# Side-chain swaps in a nanobody against a C15orf40 homolog

The target is the UPF0235 protein C15orf40 homolog-like protein from Endopterygota.

Target sequence: MSKKAKSKSTQKEKEVVTKEEEGPITLNKSKNIIISVLAKPGAKQNAITGINSDGVGVQINAPPSEGEANTELVKYMASVLGLRKSDVTLDRGFKSRNKVLKIQGSITLEEVRRKLLNEIQNT

Starting nanobody (VHH): QLQLVESGGGLVQAGGSLRLSCTASGSVDVGGWFRQGPGKEREFVAVIHGSGHITYYVDSVKGRFTISRDNAKNTLYLQMNSLKSEDTAVYYCAAFTDVANRGKVYWGKGTRVTVSS

In silico complex, binder last:
Amino acid sequence: MSKKAKSKSTQKEKEVVTKEEEGPITLNKSKNIIISVLAKPGAKQNAITGINSDGVGVQINAPPSEGEANTELVKYMASVLGLRKSDVTLDRGFKSRNKVLKIQGSITLEEVRRKLLNEIQNT
Amino acid sequence: QLQLVESGGGLVQAGGSLRLSCTASGSVDVGGWFRQGPGKEREFVAVIHGSGHITYYVDSVKGRFTISRDNAKNTLYLQMNSLKSEDTAVYYCAAFTDVANRGKVYWGKGTRVTVSS
């Protein structure tokens, strides 16, 4: 009577297909680290606000003009990752809130994920 | 105001297993587990997206820990196998909401896990 007397079968969803190489923080074919960003300018402070399937949420302390917001985004992300600004490139989404950053330098995918996710606790 | 309540922590021998649960007072979009070991900053452990398709783990727990969720019960789980003394920490449940707009993070009070040799 014990195990599935009612609807307890939902307990074991932990084995449902999940893949580490999907999502907003991944490697491309050239082994460059790629971050999909959901950008929100006009904030009082820079912050990483969370993560979902569409991207890493980043609020940006810059006016919503694309040039100023893009410059501040690159600066902030480089600072969070402990990289030089030249190691962080805005690869796509210059005029969009959906942006893609390419990360170069002596940093692993694990370290990028760790640093971004640990930054969330400061918001 | 979303509330998160963790359970399942305790004392376990190295090599053993524990399963942590986190019950939310409402639906959770993206859920996660963080931990704070003695004298350390709180660090990310695992994250799971609403679909269950996408998970991230800190490298030190890959292959040993599995995050999962039961959306019908508003509950997140962390299955911890092959536990090591380094896994000793207070484990916190986290929920991320409205990531695309304003973003809020809700935290549980934590559940203590102690791994003895």
């Amino acid at each position: 009577m014990s195990k599935k007397a009612k609807s307890k079968s939902t307990q074991k969803e932990k084995e449902v297909v999940t893949k580490e190489e999907e999502g907003p923080i991944t490697l491309n074919k050239s082994k460059n680290i790629i971050i999909s960003v959901l950008a929100k300018p006009g904030a009082k402070q820079n912050a990483i606000t969370g993560i979902n399937s569409d991207g890493v949420g980043v609020q940006i302390n810059a006016p919503p003009s694309e040039g100023e917001a893009n410059t501040e985004l690159v600066k902030y992300m480089a600072s969070v990752l402990g990289l030089r600004k030249s190691d962080v490139t805005l690869d796509r989404g210059f005029k969009s809130r959906n942006k893609v950053l390419k990360i170069q330098g002596s940093i692993t995918l694990e370290e990028v994920r760790r640093k971004l996710l640990n930054e969330i606790q400061n918001t | 105001q979303l509330q998160l309540v963790e359970s399942g922590g305790g004392l376990v021998q190295a090599g053993g297993s524990l399963r942590l649960s986190c019950t939310a007072s409402g639906s959770v979009d993206v859920g996660g587990w963080f931990r704070q070991g003695p004298g350390k900053e709180r660090e990310f452990v695992a994250v799971i997206h609403g679909s269950g398709h996408i998970t991230y783990y800190v490298d030190s727990v890959k292959g040993r820990f599995t995050i999962s969720r039961d959306n019908a019960k508003n509950t997140l789980y962390l299955q911890m196998n092959s536990l090591k003394s380094e896994d000793t920490a207070v484990y916190y449940c986290a929920a991320f909401t409205d990531v695309a707009n304003r973003g809020k993070v809700y935290w549980g009070k934590g559940t203590r896990v102690t791994v003895s040799s």

The target site spans strands, including Lys40, Gln59 and the stretch from Thr49 to Asn52, and a helical face bearing Glu110, Arg113, Arg114 and Leu117. Loops add Glu22 to Pro24, Arg97 and Ile120.

All structures and binding effects here are inferred by computation, not observed. Each variant makes one swap in the nanobody and is compared with the parent, the best design so far. Numbering is sequential along each chain and follows no antibody scheme.

## R102G

Binder Arg102 only grazes target Lys40 and Thr49. Against the parent, R102G is predicted to bind far better, and it is carried forward. Gly102 makes a backbone hydrogen bond to Thr49, while binder Asn101 loses one to Lys40. The new bond probably seats the loop better.

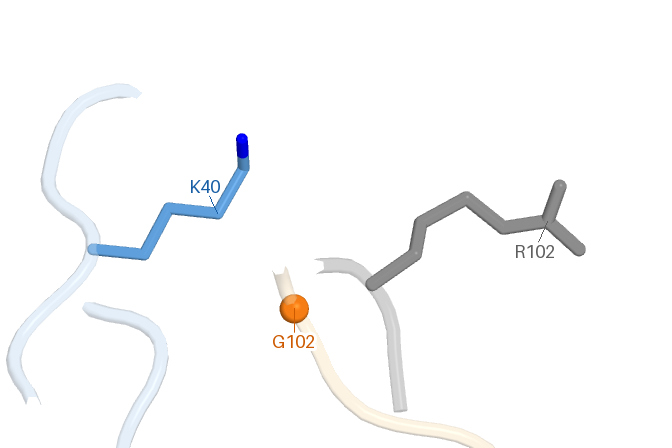
R102G near target Lys40, with the old side chain gray, the new residue orange and the target blue. Each close-up shows one of several predicted models, with close polar atoms joined by dashes; the description keeps to bonds found in a majority of the models.

## I54R

Binder Ile54 rests on target Glu22 and Gly23. Variant I54R gives a large loss in predicted affinity and is dropped. No reliable pose emerges; arginine may be a poor substitute for compact packing, despite the nearby acid.

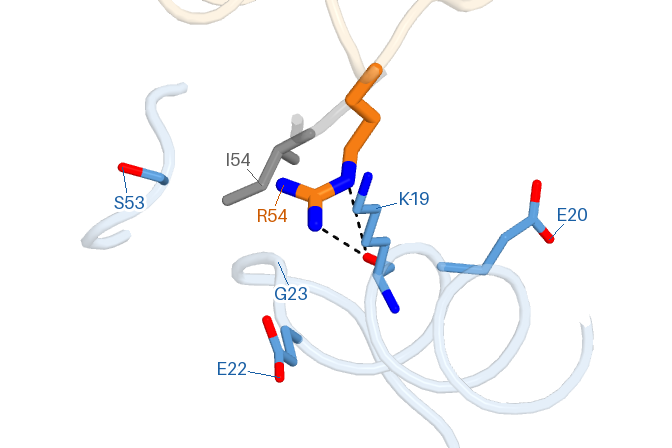
I54R with target Lys19, Glu20, Glu22, Gly23 and Ser53.

## G103H

Binder Gly103 brushes target Thr49. The predicted effect of G103H is that binding gets much weaker, so glycine stays. The variant cannot be placed with confidence, perhaps because the loop needs glycine's small size or flexibility.

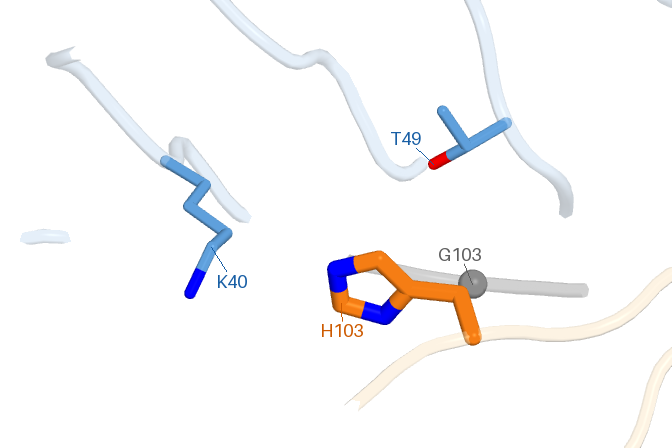
G103H laid onto the parent's pose, with target Lys40 and Thr49.

## G102F

Binder Gly102 bonds through its backbone to target Thr49. G102F ranks far below the parent in predicted binding and is set aside. Phe102 lies against target Leu38, Lys40 and Thr49, but the backbone bond is gone, and binder Ile54 leaves target Gly23. The added packing apparently cannot repay those losses.

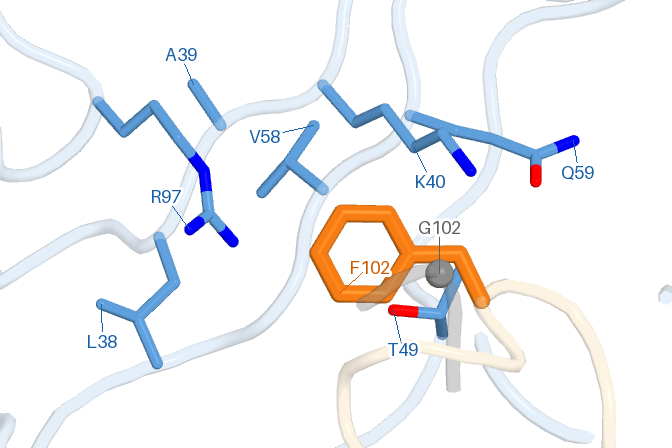
G102F among target Leu38, Lys40, Thr49, Gln59 and Arg97.

## F96L

Binder Phe96 covers target Gly50, Ile51 and Ile120. Variant F96L shows a large predicted affinity loss, and the parent stands. There is no dependable pose, but leucine plausibly lacks the breadth to span this nonpolar patch.

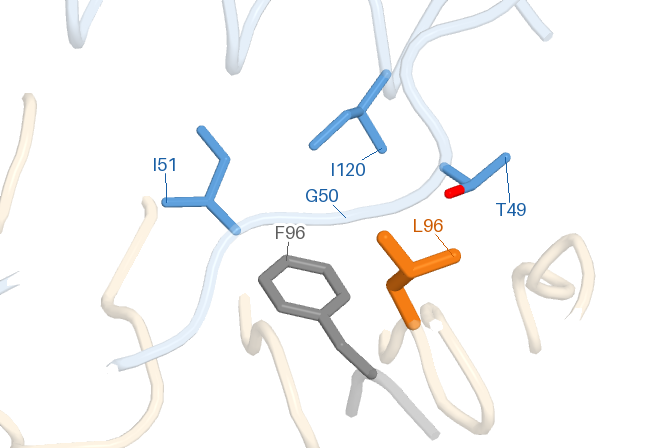
F96L with target Thr49, Gly50, Ile51 and Ile120.

## V30L

Binder Val30 sits against target Ile51 and Asn52. The expected effect of V30L is much weaker binding, so it is not kept. The complex becomes uncertain, possibly because the longer side chain crowds the strand.

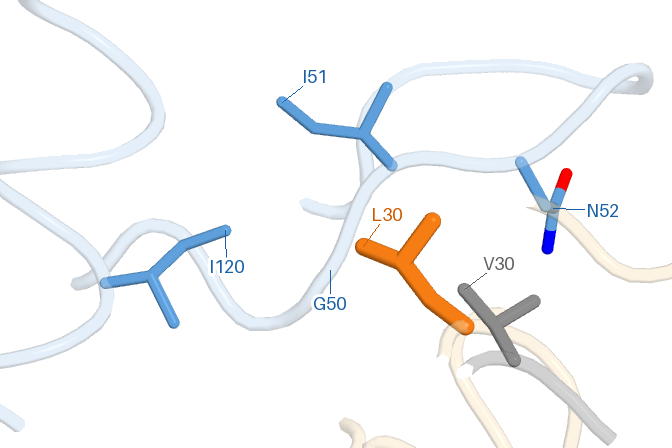
V30L with target Gly50, Ile51, Asn52 and Ile120.

## Y56T

Binder Tyr56 hydrogen-bonds to the target backbone at Glu22 and Ile25, and contacts Pro24, Ile25, Ile51 and Arg113. Relative to the parent, Y56T is computed to be far worse and is discarded. No trustworthy pose results; threonine has a hydroxyl but presumably lacks the ring's reach and surface.

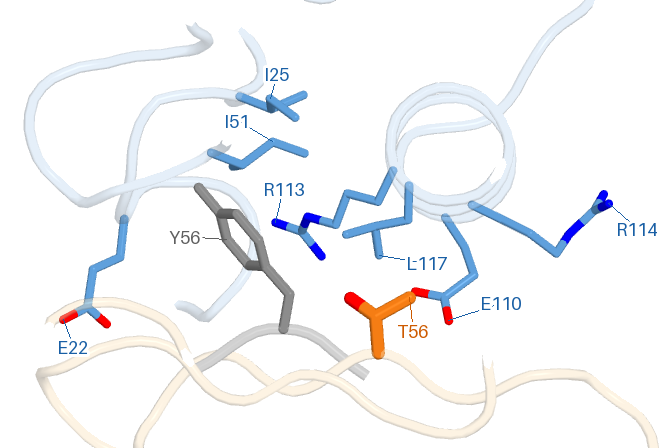
Y56T with target Glu22, Ile25, Ile51, Arg113 and Leu117.

## G103D

Binder Gly103, in light contact with target Thr49, now becomes aspartate. Variant G103D brings a large loss in predicted affinity and is dropped. Its placement is unresolved. Since histidine fares similarly, losing glycine probably matters more than adding charge.

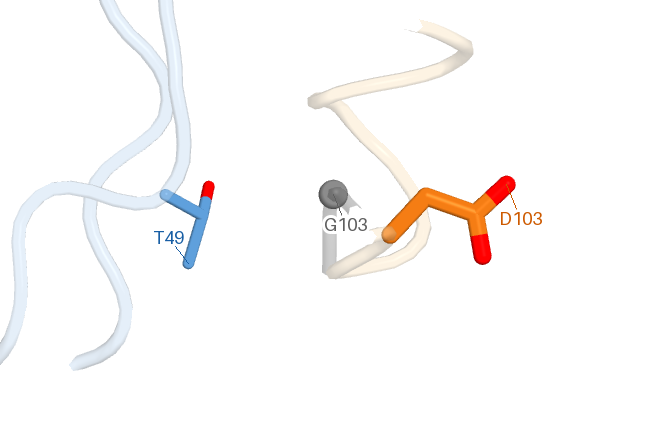
G103D beside target Thr49.

## V30S

Serine replaces binder Val30, which leans on target Ile51 and Asn52. The modelled effect of V30S is that binding gets stronger, making this the new parent. Ser30 hydrogen-bonds to the Ile51 backbone. Elsewhere, binder Phe34 meets target Ile120, binder Arg42 meets target Gln121, and binder Asn101 bonds to target Arg97. A small polar group seems to suit this strand better than nonpolar bulk.

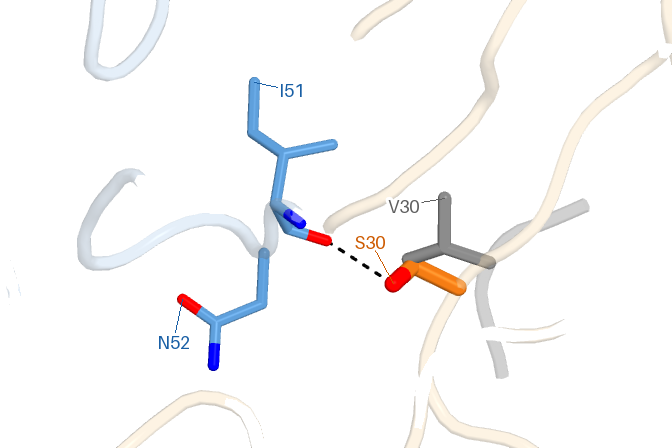
V30S with target Ile51 and Asn52.

## G103H with Ser30 in place

In this parent, binder Gly103 skims target Thr49 and Gln59. G103H is predicted to bind far worse than the parent and is not kept. Again no reliable pose appears, suggesting that Ser30 does little to accommodate histidine here.

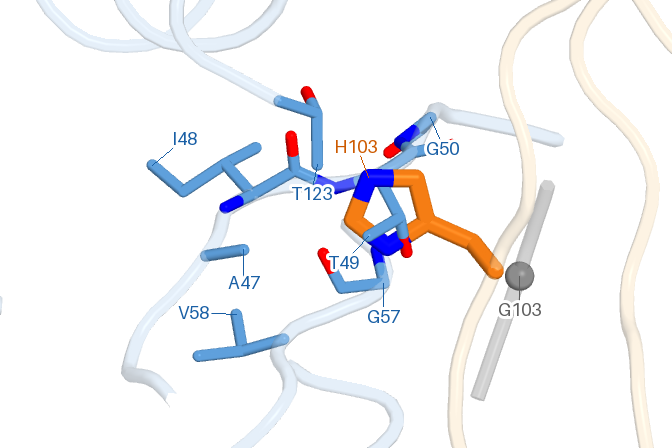
G103H laid onto the parent's pose, near target Ile48, Thr49, Gly50 and Gly57.

## G103Y

Tyrosine replaces the same binder Gly103, at the edge of target Thr49 and Gln59. Variant G103Y gives a predicted affinity loss, so glycine remains. The ring spreads over target Leu38, Thr49 to Asn52, and Gly57. However, binder Val99 loses target Gly50 and Ile51, and binder Phe34 loses target Ile120. Tyrosine appears to compete for surface the nanobody already uses.

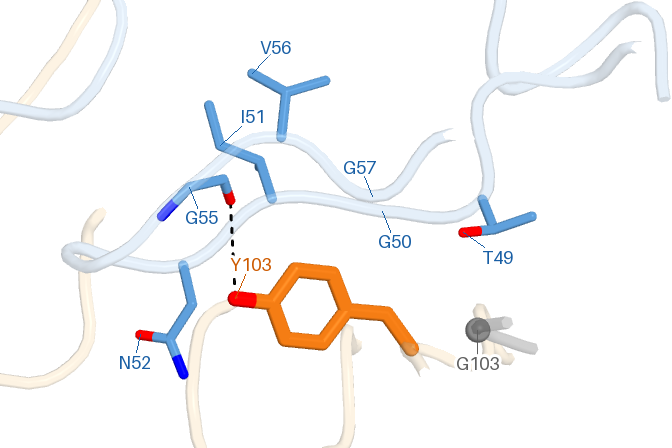
G103Y with target Thr49 to Asn52 and Gly55 to Gly57.

## H53G

Binder His53 makes only faint contact with target Glu22. With H53G, binding is expected to be about as strong as before, and the parent is retained. Gly53 has no lasting contact, and binder Lys62 loses a salt bridge to target Glu110. The histidine probably contributes little.

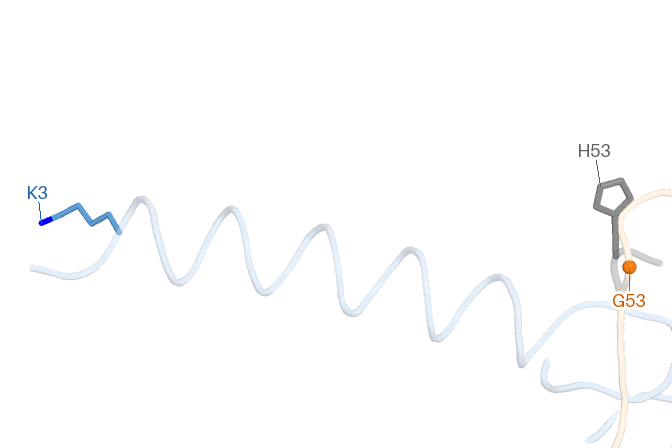
H53G with target Lys3.

## Y56V

Binder Tyr56 still bonds to the target backbone at Glu22 and Ile25, and its packing now extends to target Leu117. Against the parent, Y56V is predicted to be worse and is discarded. Val56 hardly reaches target Arg113 and Leu117. Binder His49 gains a bond to the target Ser53 backbone, but binder Val58 and Lys62 lose their helix contacts. As with threonine, a short side chain seems unable to do tyrosine's job.

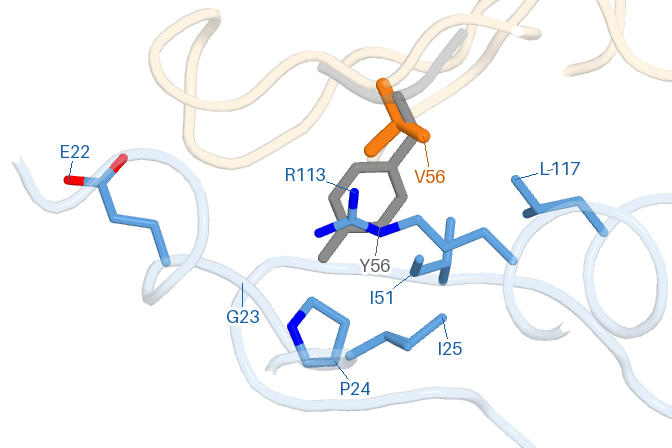
Y56V with target Glu22 to Ile25, Ile51, Arg113 and Leu117.

## N101D

Binder Asn101 hydrogen-bonds to target Lys40 and Arg97. Variant N101D comes out near parity in predicted affinity, so asparagine stays. Asp101 forms salt bridges with both partners. The cost of stripping water from the charges may cancel their attraction.

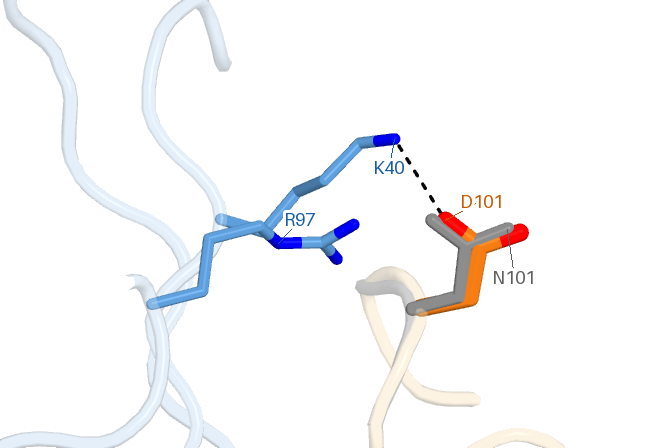
N101D with target Lys40 and Arg97.

## H49L

Binder His49 lies against target Ile51 and Asn52. The computed effect of H49L is stronger binding, and it joins the parent. Leu49 keeps both contacts and adds target Pro24 and Ser53, suggesting that a nonpolar side chain fits better here. Farther away, binder Arg42 trades target Gln121 for a bond to the Ile120 backbone, binder Val105 bonds to target Asn122, and binder Phe34 leaves Ile120.

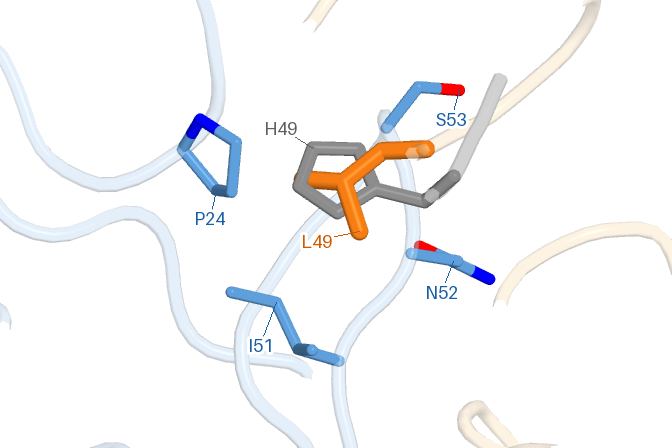
H49L with target Pro24, Ile51, Asn52 and Ser53.

## T55G

Binder Thr55 has no persistent target contact. T55G is predicted to be roughly equivalent to the parent and is not adopted. Binder Gly55 and His53 both pair backbone to backbone with target Lys19, while binder Arg42 loses its bond to target Ile120. Ordering a possibly flexible target segment may cost what the new bonds earn.

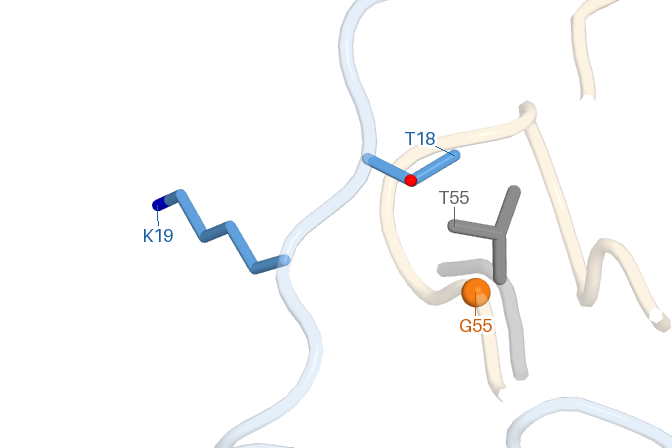
T55G with target Thr18 and Lys19.

## V28I

Binder Val28 makes no stable contact with the target. Variant V28I leaves predicted affinity about level, and the parent stands. Ile28 also finds no partner, which probably explains the result, although binder Asn101 gains a hydrogen bond to target Lys40.

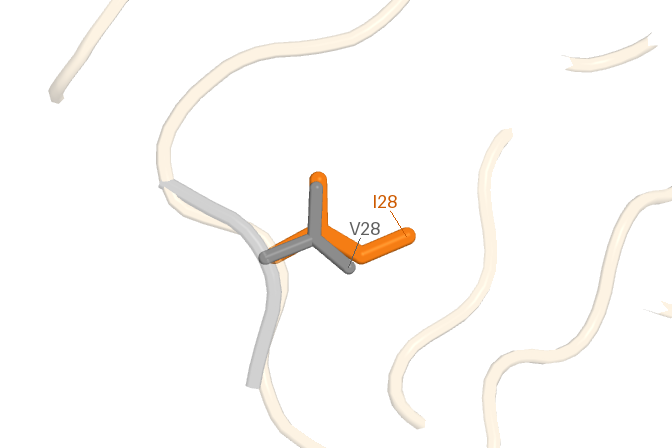
V28I, with no target residue close enough to draw.

## G102Y

The backbone of binder Gly102 now bonds to target Thr49 and Gln59. The predicted effect of G102Y is that binding gets neither clearly stronger nor weaker, so glycine is retained. Tyr102 preserves both bonds and leans on target Lys40. Binder Asn101 gains a bond to target Arg97, while binder Arg42 loses its bond to target Ile120. Arginine and phenylalanine both lack the Thr49 bond, so backbone placement may matter more than size here. The parents differ, however, so the contrast with phenylalanine cannot be credited to tyrosine's hydroxyl.

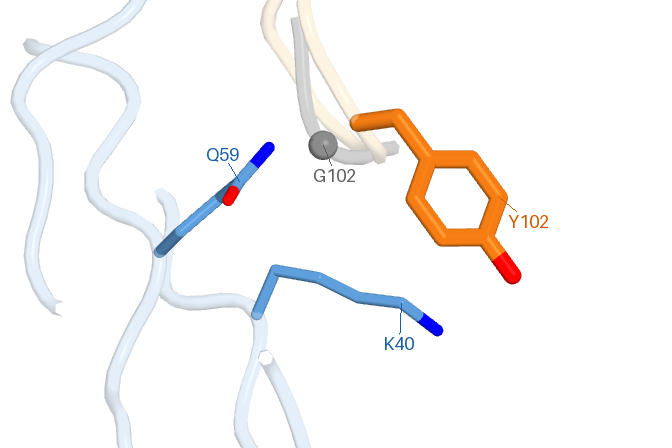
G102Y with target Lys40 and Gln59.

## R102G, V30S and H49L together

The best design carries these three swaps. It is predicted to bind far better than the start, with a confidently modelled interface.

Final sequence: QLQLVESGGGLVQAGGSLRLSCTASGSVDSGGWFRQGPGKEREFVAVILGSGHITYYVDSVKGRFTISRDNAKNTLYLQMNSLKSEDTAVYYCAAFTDVANGGKVYWGKGTRVTVSS

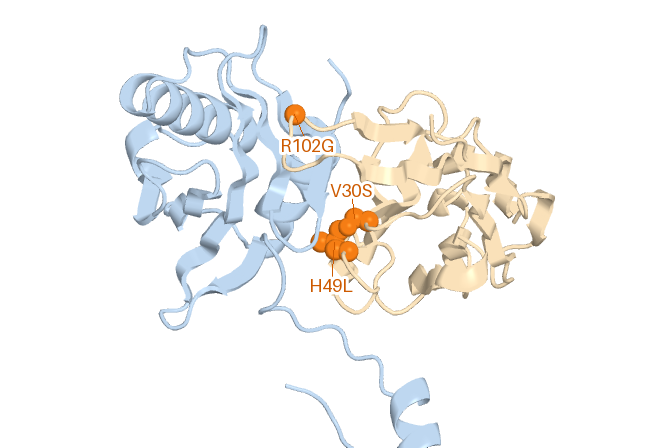
The whole final complex, target pale blue and binder pale orange, with side chains that differ from the start as orange spheres.

## What this target wants

The predictions favor nonpolar cover around target Ile51, supplied by binder Leu49, Phe96 and Val99, with an aromatic ring preferred over leucine at 96. They favor tyrosine at binder 56, which combines packing with bonds to the target backbone, and isoleucine over arginine at 54. Binder Phe44 and Val47 cover target Leu117 on the helix, though no swap tests them.

Along the target strand, the models prefer a small polar residue at binder 30. Serine's hydrogen bond may not be the whole reason, since in the final complex it simply rests on target Asn52. At binder 102, they favor a backbone that bonds to target Thr49 and Gln59, which both glycine and tyrosine allow in the final setting.

The predictions argue against replacing binder Gly103, enlarging residue 30, shortening Tyr56 or Phe96, and adding packing at the expense of the backbone bond to target Thr49.